Q: How can a small protein grip a site made largely of β-strands, where backbone groups need hydrogen-bond partners and aromatic side chains lie among charged ones? The target is a MATH domain-containing protein from flowering plants (Mesangiospermae), and the binder has 68 residues.

Target: MSDSKVETISRLAQWRIDNFGPCTYRRSESFKVGLWNWHLSIEKNRYLYVRLFPEPGRVLKDQFPIAKFVVRVSNVGVNRRNYVSPVHERLLRTNEDFVWPVESNFQGRFIIDVEFLDLKLCPLNVSTYRESHVSVPFNAVGFTV

Starting binder: GRPGIFVVIILVPADPEDPGVFFRAARLIRRERRALRRRGIPSVFFVALRGRLYRYNPREDSISLVPQ

The two are predicted to dock like this:
Amino acid sequence: MSDSKVETISRLAQWRIDNFGPCTYRRSESFKVGLWNWHLSIEKNRYLYVRLFPEPGRVLKDQFPIAKFVVRVSNVGVNRRNYVSPVHERLLRTNEDFVWPVESNFQGRFIIDVEFLDLKLCPLNVSTYRESHVSVPFNAVGFTV
Amino acid sequence: GRPGIFVVIILVPADPEDPGVFFRAARLIRRERRALRRRGIPSVFFVALRGRLYRYNPREDSISLVPQ
């Protein structure tokens, strides 16, 4: 429960992950910065993939954020490693607009920081808007036990 | 009779190197779980990928490999 929460102070959001090793995917609880509620998610595959996105269904169609930000991933412990993204500036409409692959094997306990350097509202001009792509759903089997 | 638990297994035929497969699975699971909860149907969700089974934990919003 507590390792799903993100702490925010002004323009800094910090997600402390105490035990990621048994997981392949996790999404943080939402956190508010500026006018928007946000999520972070991580997925371990070949790399550790970090996503930052506004909470689906809570953003009015004409009120998408243009965010300037830096993401940092650091481990806690003896072999301290610290990875810092470039400064990103982009329109974040969906959970597919920002993905950062971290080219290191983070294990155990680590911290994800997002520092928002600027946040502004996308202008209402829809000529730059495009809808997010939704992948075709997977097949599924359901039954009661 | 007694209420049961509806088990859903997401079948993933995708490339295991796909960087978004679990992310997309979780998105689908959250949508379907929400629909089942509105109907009062208790449910558990799994993801099957290349012969391995993963379980979705709604409290953590996480997916983890089921111990073999």

A: The starting design pairs its first and fourth strands with target strands and rests a helix against target Y25 and F138. All structures and binding changes here come from computation, not experiment. Each step mutates the best design so far, the incumbent, and is compared with it.

Q: What does E17M do in a binder loop?

A: The design ranks about the same. Neither glutamate nor methionine holds steady contact with the target, which suggests that charge matters little here.

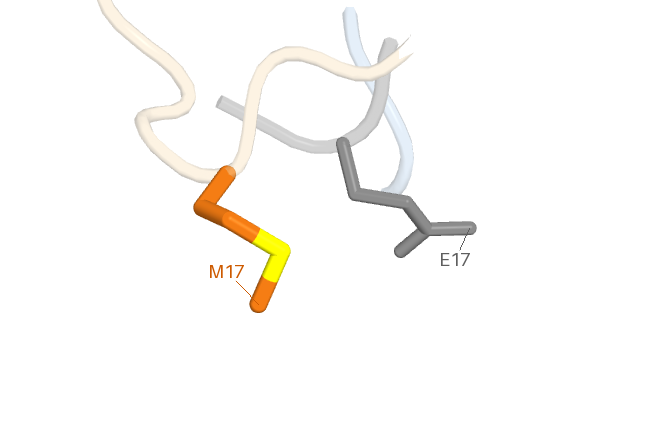
E17M, with the old binder overlaid on the new pose and no target residue near enough to draw; close-ups show old side chains gray, new ones orange and target residues blue. In every panel, a dashed line is a polar contact in that particular model; the description keeps to bonds found in a majority of the models.

Q: What about D61E, in the fourth strand?

A: Predicted affinity is essentially unchanged. Both acids pair backbones with target R27 and form a salt bridge to it. Glutamate gives up packing against that arginine, and binder F23 and R30 lose contact with target N95 and hydrogen bonding to target Y25, respectively, at no evident cost.

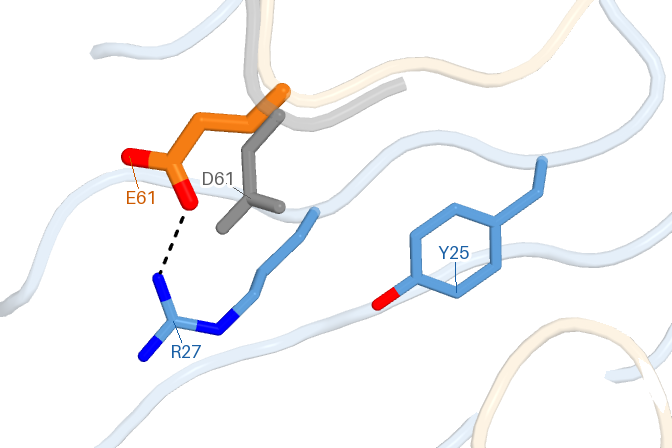
D61E beside target Y25 and R27.

Q: And I5W, in the first strand?

A: Predicted affinity decreases. Isoleucine's backbone hydrogen-bonds to target V145, whereas tryptophan has no lasting contact. Binder I9 and F22 also stop packing on target F143 and Y25. Swapping a strand-favoring, β-branched residue for a bulky ring may fray the pairing.

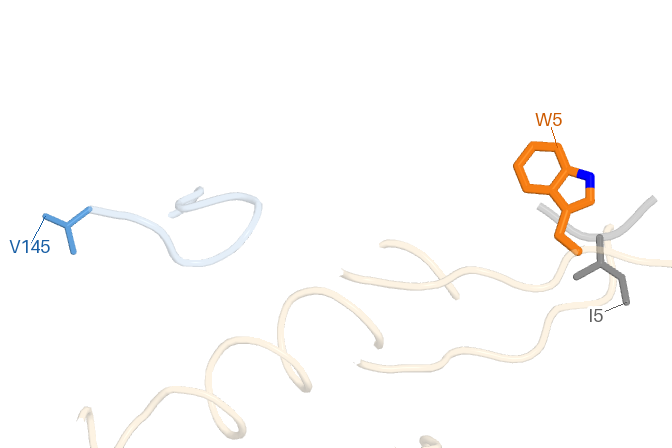
I5W with target V145.

Q: How does the loop mutation P16A fare?

A: It ranks level with the incumbent. Proline only grazes target N45, and alanine makes no steady contact, so little seems at stake, although binder F22 loses its packing on target Y25.

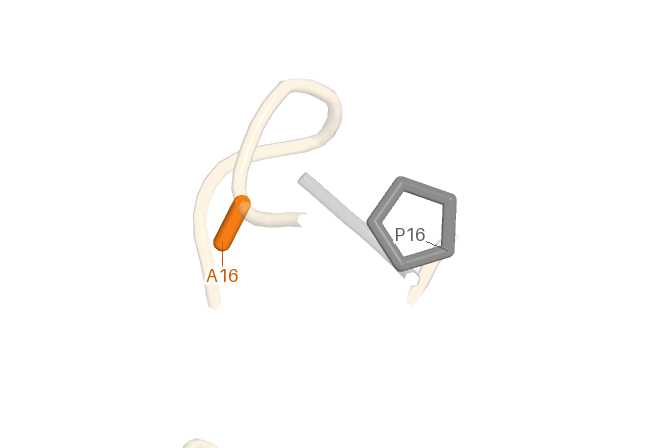
P16A, with the old binder overlaid on the new pose and no target residue in range.

Q: What happens with F22P, early in the helix?

A: It ranks far lower, and no reliable pose emerges. Phenylalanine packs against target T24, Y25 and E43, and its backbone hydrogen-bonds to E43. Proline lacks both the aromatic ring and a backbone NH, so it probably undermines both interactions.

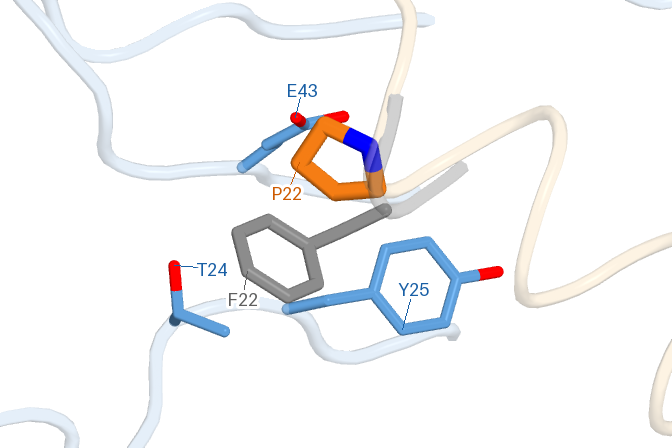
F22P laid onto the earlier pose, with target T24, Y25 and E43.

Q: What follows from L65F, in the fourth strand?

A: Predicted affinity holds steady. Leucine scarcely reaches target P22, while phenylalanine's backbone hydrogen-bonds to it. That extra pairing brings no clear benefit.

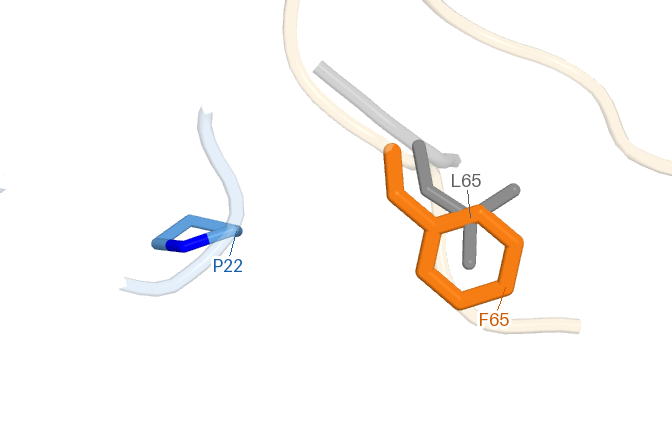
L65F beside target P22.

Q: What about F22W and R30E in the helix, together with I63R in the fourth strand?

A: The combination underperforms badly in silico, leaving its placement uncertain. All the replaced residues touch target Y25: F22 and I63 pack on it, and R30 hydrogen-bonds to it. Added bulk or altered charge could disturb that cluster, but no single mutation can be blamed.

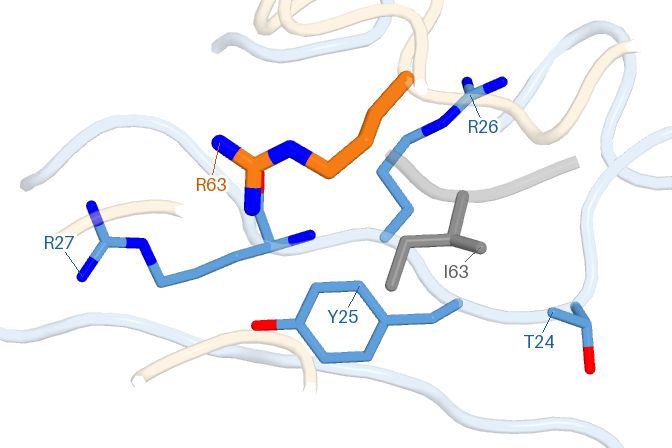
I63R laid onto the earlier pose, with target T24, Y25, R26 and R27.

Q: And I63Y alone?

A: Predicted affinity is much lower, with no dependable pose. Isoleucine both pairs its backbone with target T24 and Y25 and packs against them. A tyrosine ring may be too large to let the strands meet.

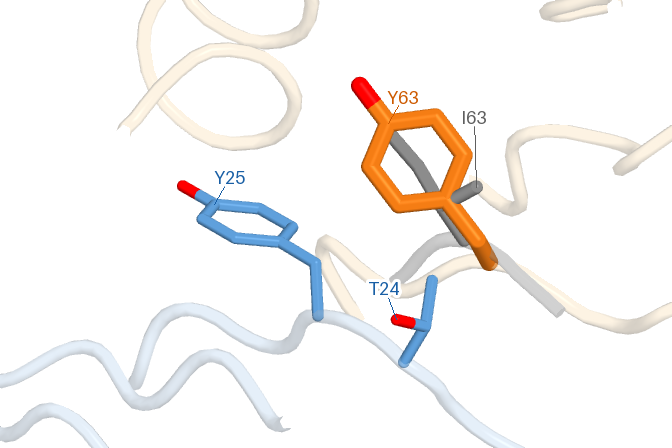
I63Y laid onto the earlier pose, with target T24 and Y25.

Q: How does A26I do, within the helix?

A: It ranks far lower and has no trustworthy pose. Alanine's methyl group sits against target Y25. Isoleucine is also nonpolar, so the likely problem is a larger, branched shape in a tight space.

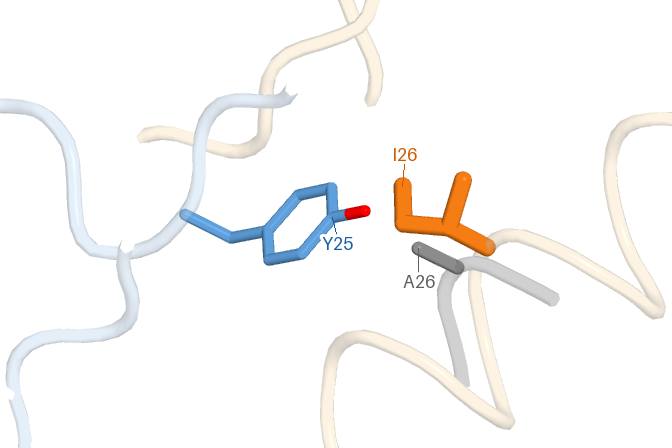
A26I beside target Y25.

Q: And A26S, at the same position?

A: Predicted affinity decreases, though less steeply, and the pose is again uncertain. Serine is nearly alanine's size, but would bring a hydroxyl to the contact with target Y25. Together, these variants suggest a need for something both small and nonpolar.

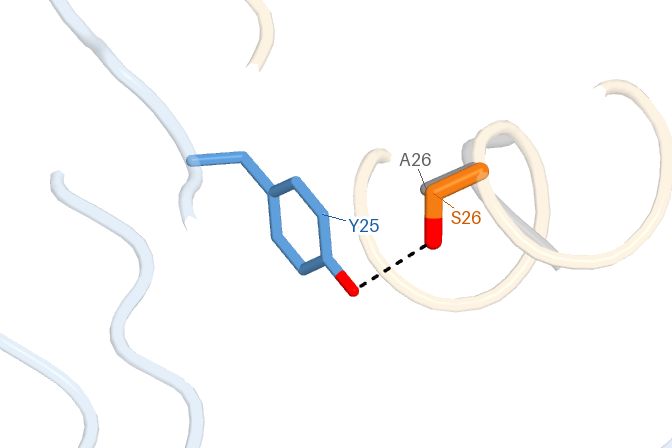
A26S beside target Y25.

Q: What does L11M do in the first strand?

A: The ranking barely moves. Methionine, like leucine, packs on target N139 and keeps the backbone hydrogen bonding to it, so either hydrophobic chain appears to serve.

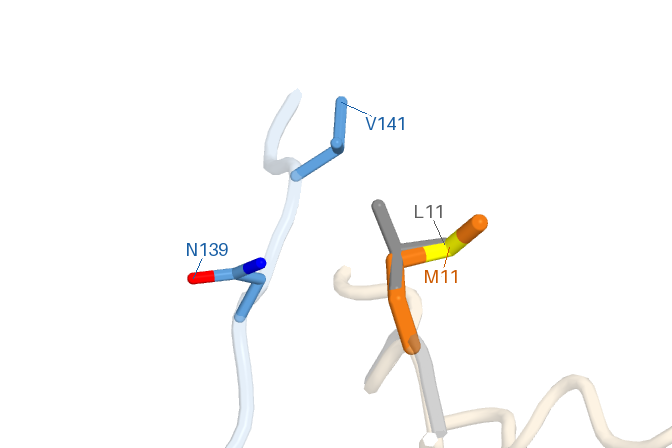
L11M with target N139 and V141.

Q: What about R30Q, in the helix?

A: It underperforms the incumbent in silico. Binder R30 hydrogen-bonds to target Y25 and packs on target R27, whereas glutamine only brushes them. Arginine's reach seems to outweigh the cost of having like charges close together.

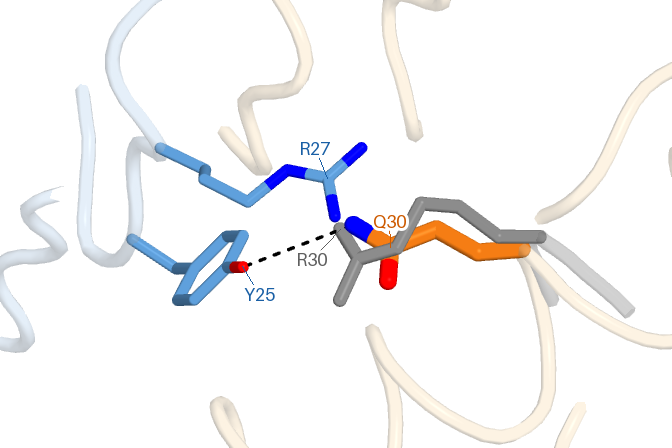
R30Q with target Y25 and R27.

Q: And S62R, in the fourth strand?

A: Predicted affinity decreases sharply, and the complex cannot be modelled with confidence. Serine packs against target R26. An arginine there would plausibly crowd and repel it, in the middle of the paired segment.

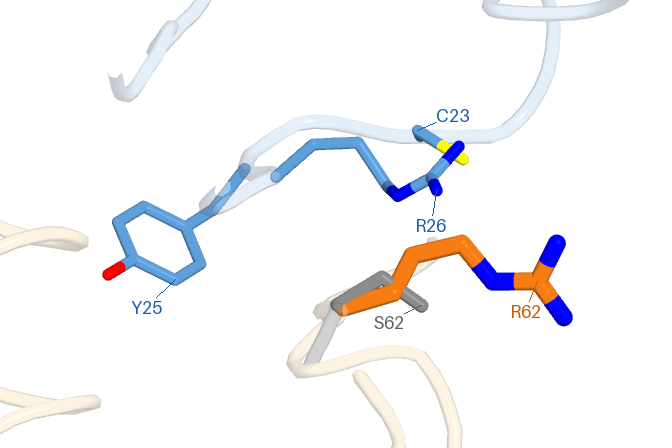
S62R with target C23, Y25 and R26.

Q: How does I63F fare?

A: It ranks much lower, without a convincing pose. Phenylalanine lacks tyrosine's hydroxyl yet also does poorly, which points to the ring as a bad substitute for isoleucine against target T24 and Y25.

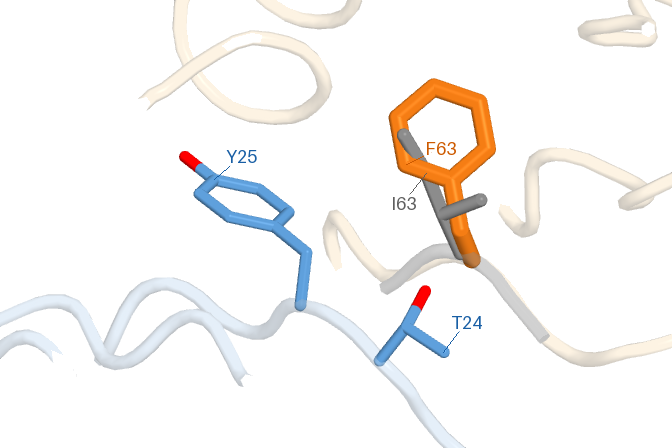
I63F laid onto the earlier pose, with target T24 and Y25.

Q: What happens with D18T, in the loop before the helix?

A: Predicted affinity increases, and this becomes the incumbent. Threonine retains aspartate's backbone hydrogen bond to target N45. Nearby, the backbone of binder G20 gains a hydrogen bond to target E43, while binder F22 stops packing on target Y25. Removing a negative charge may help the loop settle near that glutamate.

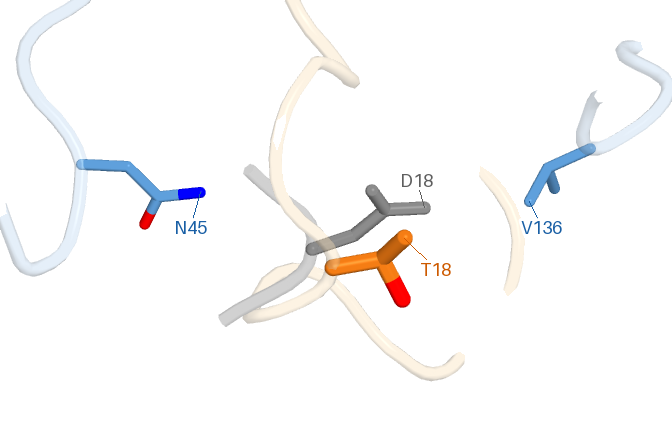
D18T with target N45 and V136.

Q: What about P13S and P19Q in that loop, with A25W in the helix?

A: Together they rank far below the D18T incumbent and yield no credible pose. Binder P13 packs on target V136 and F138, P19 on target Y49, and A25 on target F138. A looser loop or a crowding tryptophan could be responsible, but their effects cannot be separated.

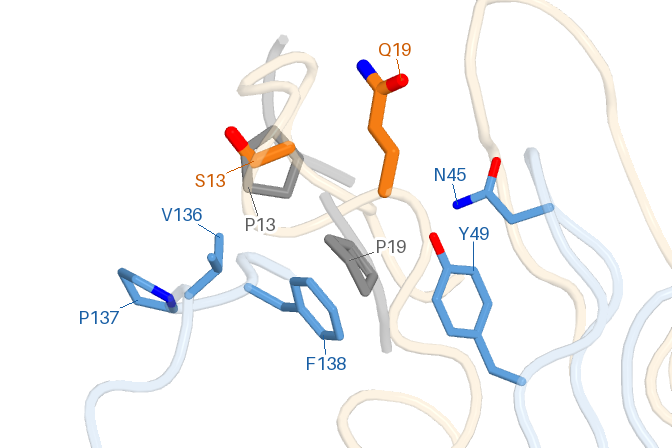
P19Q and P13S laid onto the earlier pose, with target N45, Y49, V136, P137 and F138.

Q: And R27E, in the binder's helix?

A: It outperforms the incumbent in silico and is carried forward alongside D18T. Glutamate keeps arginine's hydrogen bond to target N95 but loses the salt bridge with target E96. These contacts do not explain the gain.

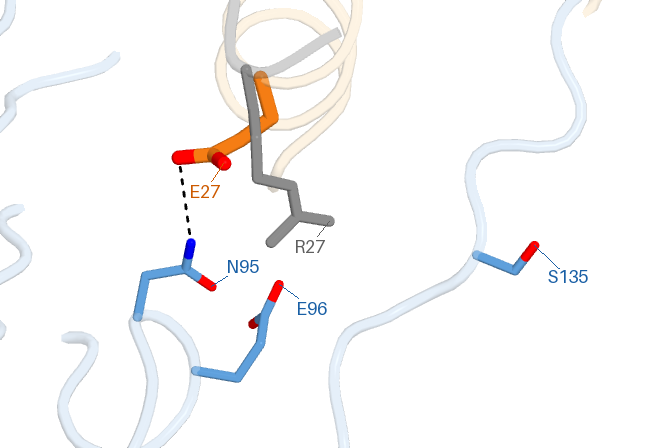
R27E with target N95, E96 and S135.

Q: What comes of A25Q and R30T in the helix, plus S64A in the fourth strand?

A: Predicted affinity is far lower, and the binding mode is unresolved. In the incumbent, A25 packs on target F138, R30 engages target Y25 and R27, and S64 rests on target P22 and C23. R30Q makes the loss of arginine a suspect, but the other mutations may contribute.

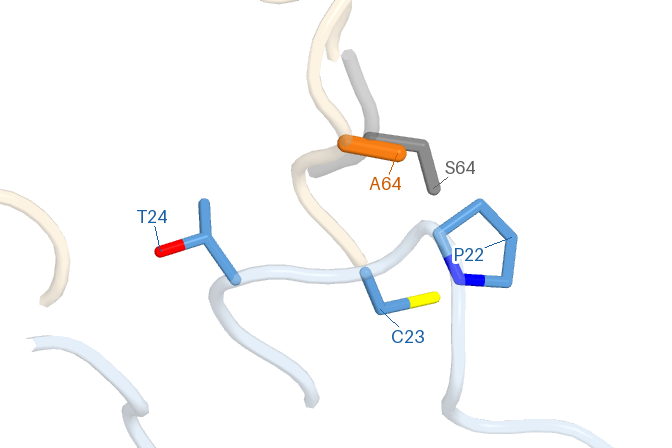
S64A with target P22, C23 and T24.

Q: What about F6R in the first strand, P19N in the loop and L49Y in the second strand?

A: This variant ranks higher and becomes the incumbent. Binder R6 trades phenylalanine's packing on target G142 and F143 for a hydrogen bond to T144. Binder N19 keeps proline's packing on target Y49 and adds a hydrogen bond to R51. Binder Y49 hydrogen-bonds to target N45, where leucine had no stable contact.

Binder T18 also gains contacts with target N45 and R46, while binder I9 and F23 lose packing on target F143 and S41. The richer polar network may explain the gain, but the credit cannot be divided.

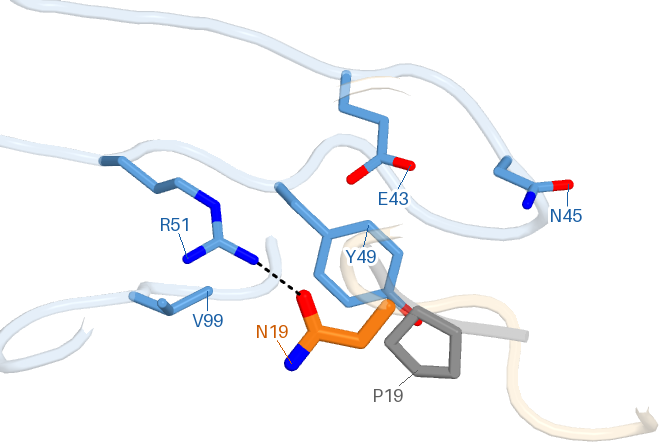
P19N with target E43, N45, Y49, R51 and V99.

Q: Which design is best overall?

A: The one carrying F6R, D18T, P19N, R27E and L49Y. It ranks far higher than the start, and its interface is predicted with confidence.

Its sequence is: GRPGIRVVIILVPADPETNGVFFRAAELIRRERRALRRRGIPSVFFVAYRGRLYRYNPREDSISLVPQ

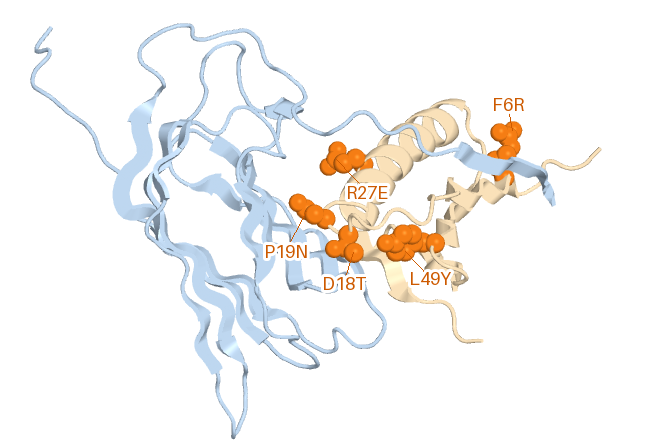
The final complex, with the target pale blue, the binder pale orange and side chains differing from the start as orange spheres.

Q: What does this target want from a binder?

A: The predictions favor backbone pairing along both sides of the site. Binder I5, V7, I9 and L11 follow target V145 to N139, while binder D61, I63 and L65 follow target R27 to P22. These strands suit isoleucine at 5 and 63, serine at 62, leucine or methionine at 11, and either acid at 61.

Around target Y25, the modelled preference is for phenylalanine at binder position 22, tiny nonpolar alanine at 26 and long, hydrogen-bonding arginine at 30. Binder I10, V12, A25 and L28 supply nonpolar cover for target F138, though none is tested alone. Near target E43, N45 and R51, neutral polar groups look favorable: threonine at 18 and, as part of a combination with R6, asparagine at 19 and tyrosine at 49. Glutamate outranks arginine at binder position 27 for unclear reasons.

The predictions argue against tryptophan at 5, proline at 22, extra bulk or polarity at 26, a shorter chain at 30, arginine at 62 and aromatic rings at 63.